Side-chain replacements in a minibinder for a rubrerythrin domain

The target was a rubrerythrin diiron-binding domain-containing protein from Chloroflexota.

Target sequence: MTKRDLSLLDAIRIGMEAEKKAAAFYADAAQQTGNPLGRRLLEQLAEFERHHYRELAALERSLREQGTFIEYTGRTLEMPAPSEVEDVEESNKMSLMGIITKAIETERKAEKRYTDLVEQTTDPAGQSMFERLADEEHTHYLILSKAYWSLNNQGVWNWSV

Starting sequence of the 75-residue minibinder: MTAREEFERLLRNLPPAVAAKLRQYYADNGLDPDEADDDAVFAAILGLAGDRRLTEEEFDAFLEVHSRERKRRRR

Computed backbone of the complex, before any changes:
């Protein structure tokens, strides 16, 4: 195994730990959210990051054991339609604004991590996987940024982009 | 490109009102455009939004331009 291969595996393992921490962070934030719409968003983000962890773990194993990349087809964030949940003010707004700010920073760091991994990878399947992961984290950043705006300015959860 | 050059490019691609507010925010807070990396710029935008100094349209315009500039840098 080359020095580059060990560096790539180390970077993937760092990403795995970051995804595990992100999932725990979102699960904890969901428990602090009184509004059911916001809680569902944060729970879905927690599940999404657990999915990322599982896919990275599969990649780490495949690279370590077989030297091969895996195919990643992606995941869509499962969100309630606006008509399914009433627009109710958030009772825990002040503490949640700081949490959402930290979530946005975490998503931007995750996106950069995957973008850097694309550059470390010459295999087309690996590049495709890391590009898709970067795009998914960017979508989370956009959703959370819109939620930040709506909570701060209107007191409600809304993330229409 | 340097952080300052990326910052000035971003400002040129933003609606003039948003660019002016971001530049004023930097001046008002003693922030250095030479240190205006992506994290610093986003923190400034959240500061403007938190102070209710951006309309929803202006905030959305920033997000769109920011996403486009990320895509440009990746390619």

Every structure and binding outcome described here was predicted by computation, and none was measured.

The first step combined D38Y, in the binder's third helix, with R74Y, near its C terminus, and left predicted binding about the same. D38 had formed a salt bridge and a backbone hydrogen bond with target R108, which the tyrosine only grazed. Y74 kept the packing against target T115 and exchanged a salt bridge to D135 for a hydrogen bond to E111. Binder R70 took over the pairing with D135, perhaps offsetting the losses. The starting design remained the baseline, the best design so far.

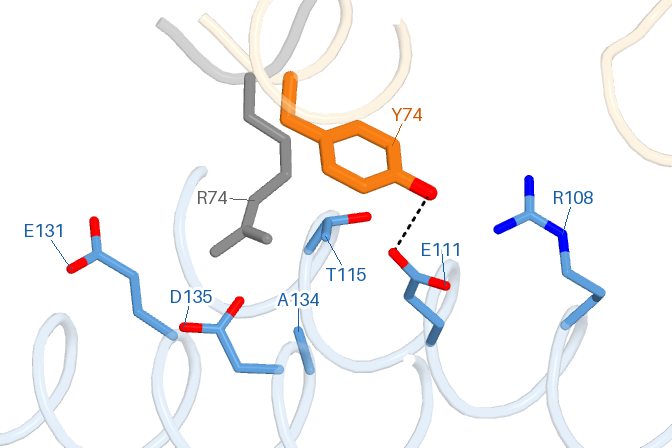
R74Y near target E111, T115 and D135, with the old side chain in gray, the new one in orange and target residues in blue. Dashes in these pictures mark polar contacts in a single prediction; only those that persist from model to model count as bonds in the text.

Step two paired F42Y, in the third helix, with L63P, in the fourth, and gave a much poorer predicted binder. F42 had rested against target I104, R108 and Y141, and L63 against L142, S145 and K146. The variant could not be placed reliably on the target. Proline lacks the amide hydrogen needed within a helix and is the likelier cause, although the added hydroxyl at 42 may have contributed. Neither replacement was kept.

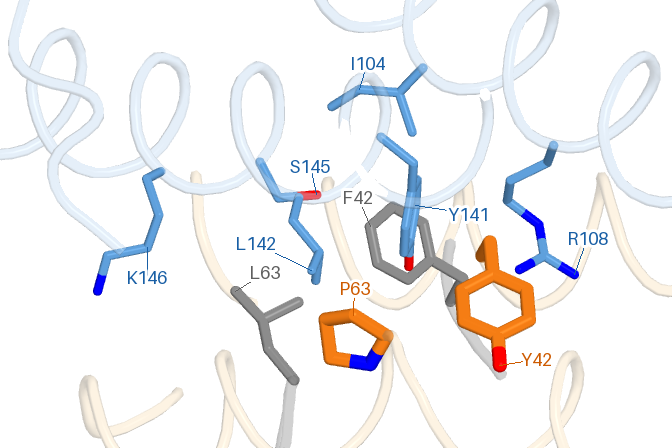
F42Y and L63P with target I104, R108, Y141, L142, S145 and K146.

D38Q and A49H, both in the third helix, came next, and this variant too was a far poorer predicted binder. No dependable binding arrangement emerged. Glutamine removed the charge that had paired with target R108, but losing that charge had been tolerated in step one. Suspicion therefore fell more on the histidine, which may have crowded the place where the backbone of A49 hydrogen-bonded to target N152. The pair was discarded.

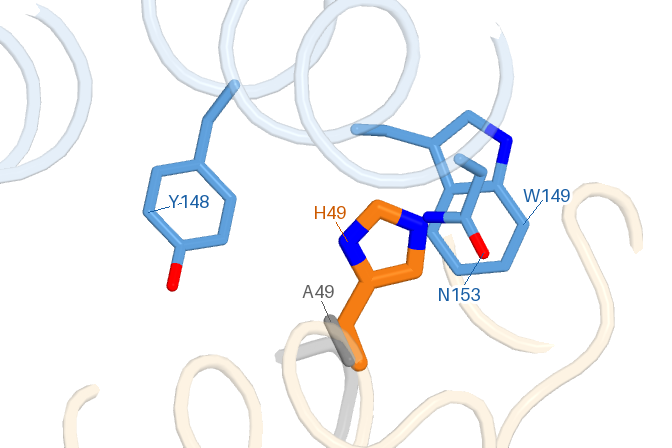
A49H, laid onto the earlier design's pose, with target Y148, W149 and N153.

In step four, F59R alone produced a much poorer predicted binder, and the baseline stood. F59, in the fourth helix, had lain against target S145 and W149, whereas the arginine variant had no convincing position on the target. A flexible, charged chain was presumably a poor substitute for a flat, nonpolar ring beside the tryptophan.

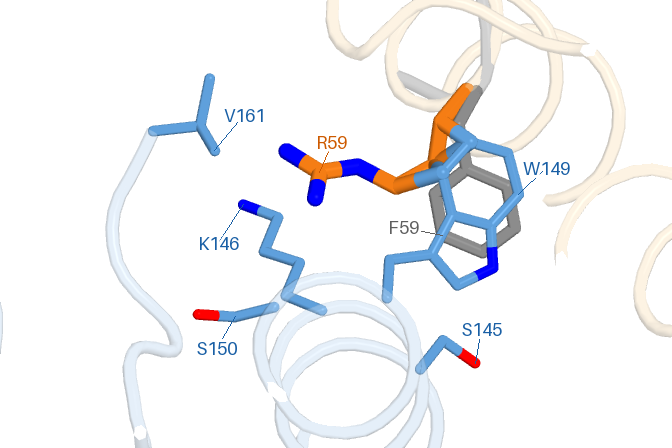
F59R with target S145, K146 and W149.

Step five introduced G50L in the third helix and E56R in the fourth, yielding a better predicted binder. L50 retained the glycine's backbone hydrogen bond to target N152. R56 gave up the glutamate's salt bridge with target K146, stayed against W149 and added a hydrogen bond to Q154. Nearby, binder A49 gained packing against target Y148, and the backbone of binder L54 bonded to W149. Leucine favors a helix more than glycine does and may have steadied this region, but the effects of the two replacements could not be separated. Both entered the baseline.

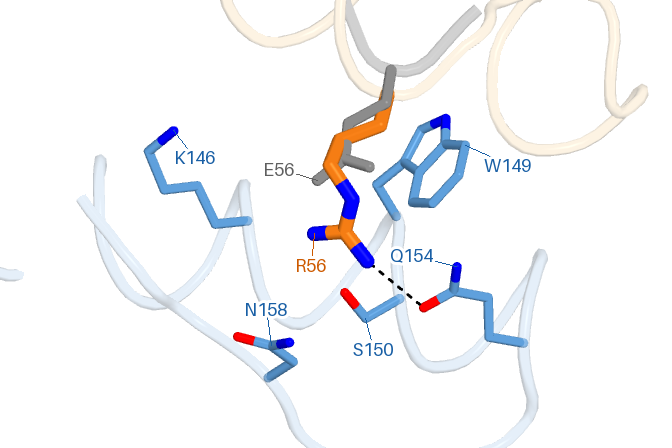
E56R with target K146, W149 and Q154.

With R52H and D60A, step six made a poorer predicted binder. R52, in the loop between the third and fourth helices, had bonded to the backbone of target N152 while lying near the like charge of K93. Histidine removed that apparent repulsion, packed against N152 and N153, and hydrogen-bonded to N153, while binder R56 gained contact with target V161. D60 by now only brushed target K146, and alanine made no lasting contact. These changes did not readily explain the decline, and both replacements were dropped.

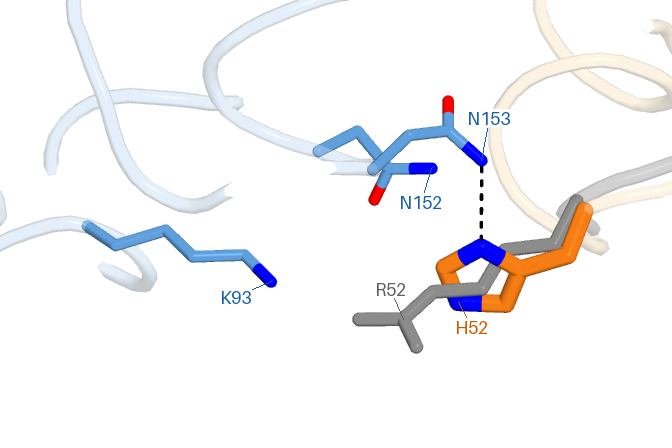
R52H with target K93, N152 and N153.

Step seven tested H66F, in the fourth helix. The result was a poorer predicted binder, so the baseline kept its histidine. H66 had formed a hydrogen bond with target Y141, while phenylalanine packed against Y141 and R108. In this setting, where binder F42 already lay against those same residues, the extra packing apparently did not repay the lost bond.

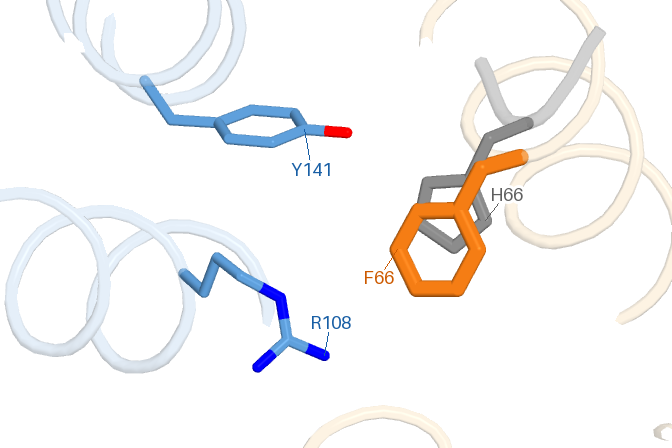
H66F with target R108 and Y141.

F42N and R56T, in step eight, gave neither a better nor a poorer predicted binder, and were not retained. N42 lost contact with target I104 but still met R108 and Y141, adding a hydrogen bond to the latter. T56 stayed against target W149 and hydrogen-bonded to it instead of Q154. Elsewhere, binder D38 and L54 lost their backbone bonds to the target, and A49 its packing against Y148. Gains and losses may have balanced, but the ring at 42 did not appear essential.

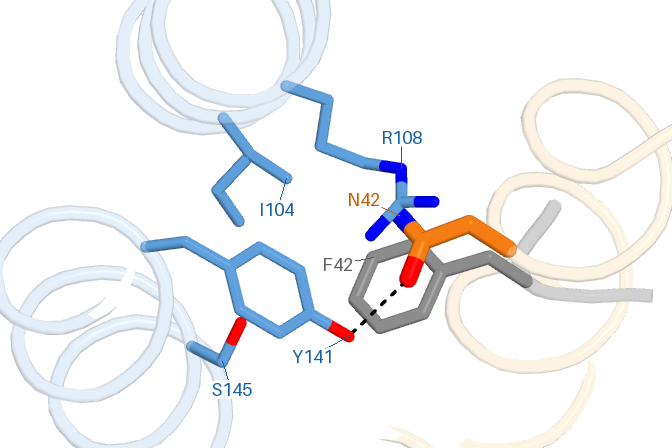
F42N with target I104, R108 and Y141.

Step nine, F42A, delivered a better predicted binder and became the baseline. Of the phenylalanine's target partners, I104, R108 and Y141, alanine touched only R108. Binder H66 also lost its hydrogen bond to Y141. Contacts alone thus did not account for the improvement. One possibility is that a small, helix-favoring residue let the binder settle more comfortably than the bulky ring had allowed.

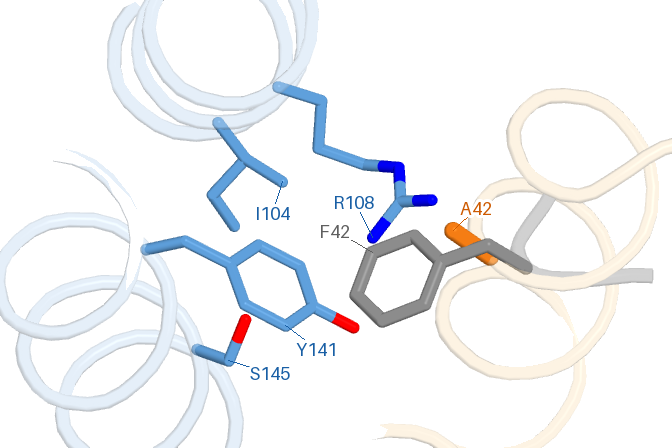
F42A with target I104, R108 and Y141.

A far poorer predicted binder resulted from F59I in step ten. With the ring that had met target S145 and W149 removed, the complex could not be modelled with confidence. Isoleucine is nonpolar, so hydrophobicity alone seemed insufficient here, and the breadth and flatness of phenylalanine probably mattered. F59 stayed.

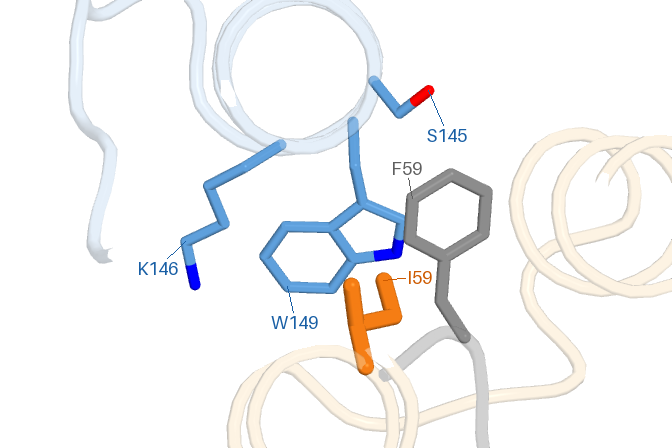
F59I with target S145, K146 and W149.

Step eleven joined D38E to F59R, and the variant was a much poorer predicted binder, with no trustworthy placement. D38 had only a marginal contact with target R108 in this baseline, and glutamate preserved its charge. The loss of the ring beside W149, sufficient by itself in step four, was the probable cause. The baseline was unchanged.

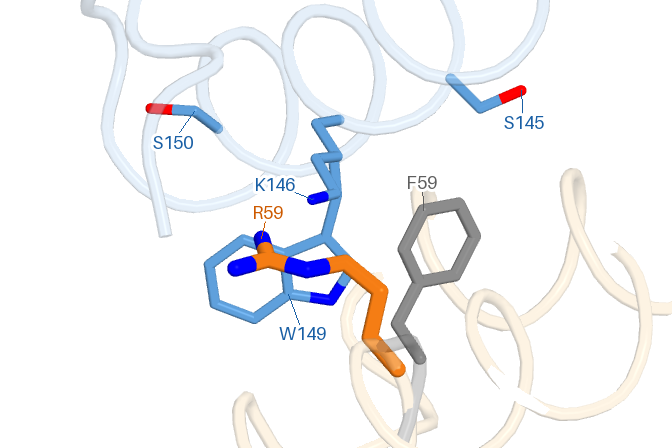
F59R, laid onto the earlier design's pose, with target S145, K146 and W149.

D60N and H66F, both in the fourth helix, made a better predicted binder in step twelve and were carried forward. Where D60 had scarcely reached target K146, N60 hydrogen-bonded to the backbone of V161, at the target's C terminus. The asparagine amide can donate a hydrogen bond, which a charged aspartate cannot. F66 packed against target R108 and Y141, which H66 had been touching only lightly.

The contrast with step seven suggested that context mattered. After F42A, the histidine no longer had a bond to Y141 to lose, and a ring at 66 could supply some of the packing once made from 42. It was also possible that D60N provided the whole gain.

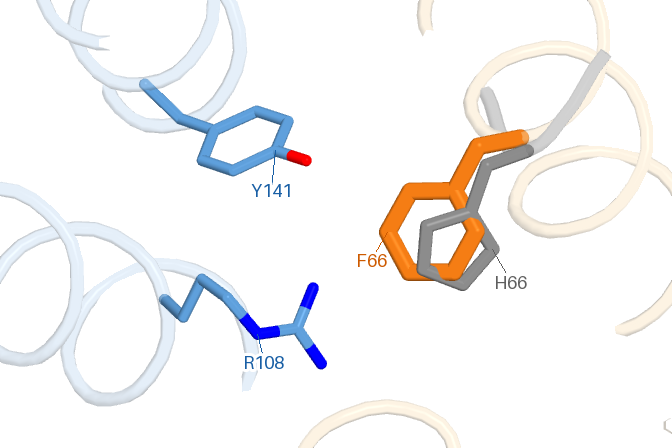
H66F with target R108 and Y141.

Step thirteen, L50F with R56E, gave a comparable predicted binder and left the baseline in place. F50 kept the backbone bond to target N152 and added packing against M94 and Y148. E56 restored the salt bridge with target K146 and remained against W149, but lost the arginine's contacts with Q154 and V161. Position 56 seemed able to accept either charge, although the new packing at 50 could have masked a cost.

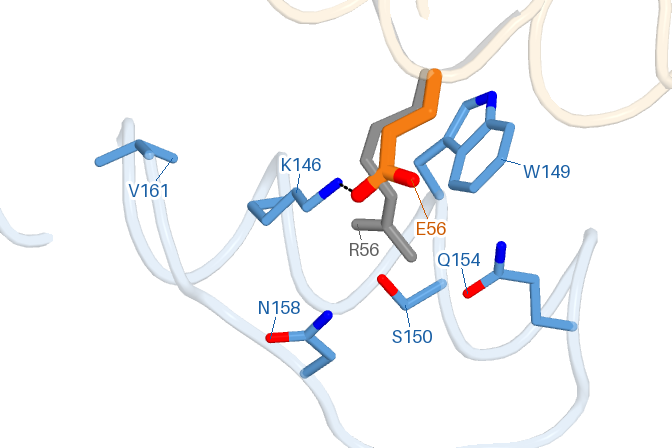
R56E with target K146, W149, Q154 and V161.

In step fourteen, A49L together with F59R led to a far poorer predicted binder and was set aside. A49 had fitted against target Y148, with its backbone bonded to N152 and N153, but the variant's position was too uncertain to define new contacts. Leucine might have been too large there. Since F59R alone had also disrupted the predicted complex, however, the step revealed little about position 49.

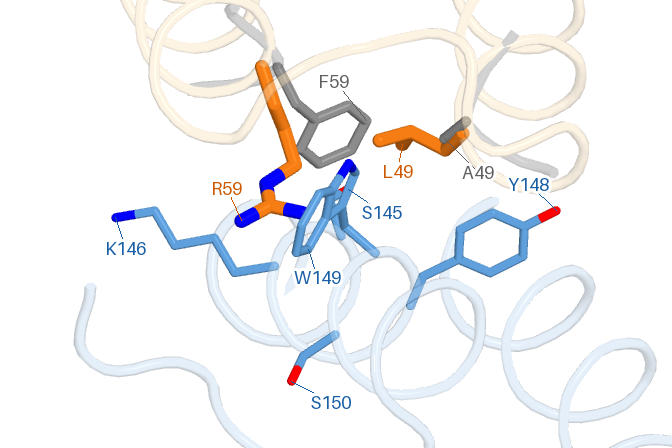
A49L and F59R, laid onto the earlier design's pose, with target S145, Y148 and W149.

The replacement in step fifteen was L46I, in the third helix, and it gave a poorer predicted binder. L46 had packed against target I104 and Y148 and formed a backbone hydrogen bond with Y148. Isoleucine kept only the packing against Y148, and binder A49 lost its backbone bond to target N153. The two isomers are equal in size, so branching closer to the backbone probably shortened the reach toward I104 and shifted the helix. Leucine was retained.

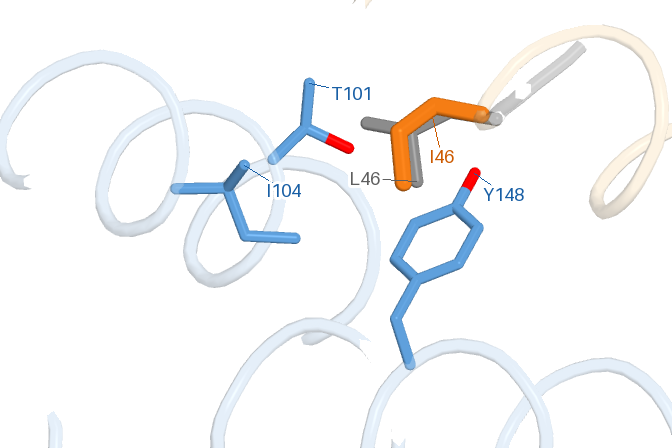
L46I with target T101, I104 and Y148.

Step sixteen tried F59T, which was a much poorer predicted binder than the baseline and was not adopted. No reliable complex was obtained. Small and polar, threonine presumably could not cover target S145 and W149 as the ring had, in keeping with the results for arginine and isoleucine.

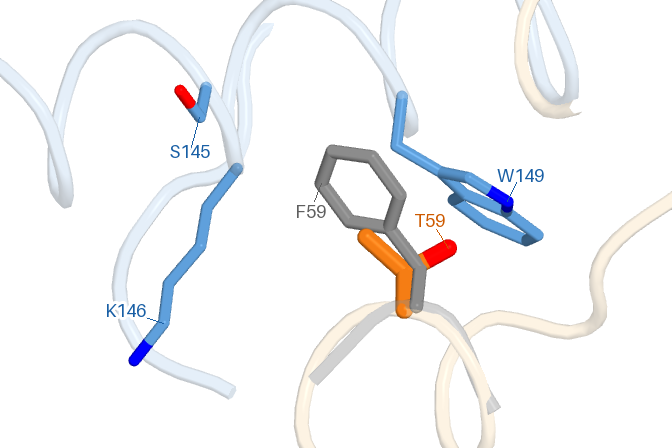
F59T with target S145, K146 and W149.

The best design overall came from step twelve and carried F42A, G50L, E56R, D60N and H66F. It was a far better predicted binder than the starting design, and its interface was modelled with confidence.

Final sequence: MTAREEFERLLRNLPPAVAAKLRQYYADNGLDPDEADDDAVAAAILGLALDRRLTREEFNAFLEVFSRERKRRRR

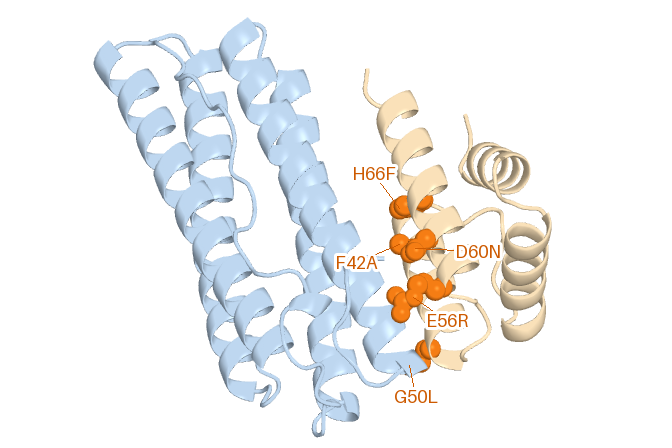
The whole final complex, with the target in pale blue, the binder in pale orange and side chains that differ from the start as orange spheres.

Taken together, the predictions favored a binder whose third and fourth helices presented well-shaped nonpolar side chains to the target. The clearest preferences were phenylalanine at 59, against target S145 and W149, and leucine at 46, against I104 and Y148. Binder L63 extended this surface over target Y141, L142, S145 and K146. Alanine was preferred to phenylalanine at 42, and phenylalanine at 66, against target R108 and Y141, was favored only in the company of A42 and N60.

Polar contacts surrounded this core. The backbone of binder A49, L50, and L54 bonded to the target around W149, N152 and N153, and N60 reached the backbone of V161. Binder S67 bonded to target H138, while D39, R70 and R74 paired with the opposite charges of R108, E111 and D135. Positions 50 and 56 appeared more permissive, with leucine or phenylalanine at the former and varied side chains against W149 at the latter. The predictions argued against arginine, isoleucine or threonine at 59 and isoleucine at 46 and, less firmly because they were tested only in pairs, against proline at 63 and bulky residues at 49.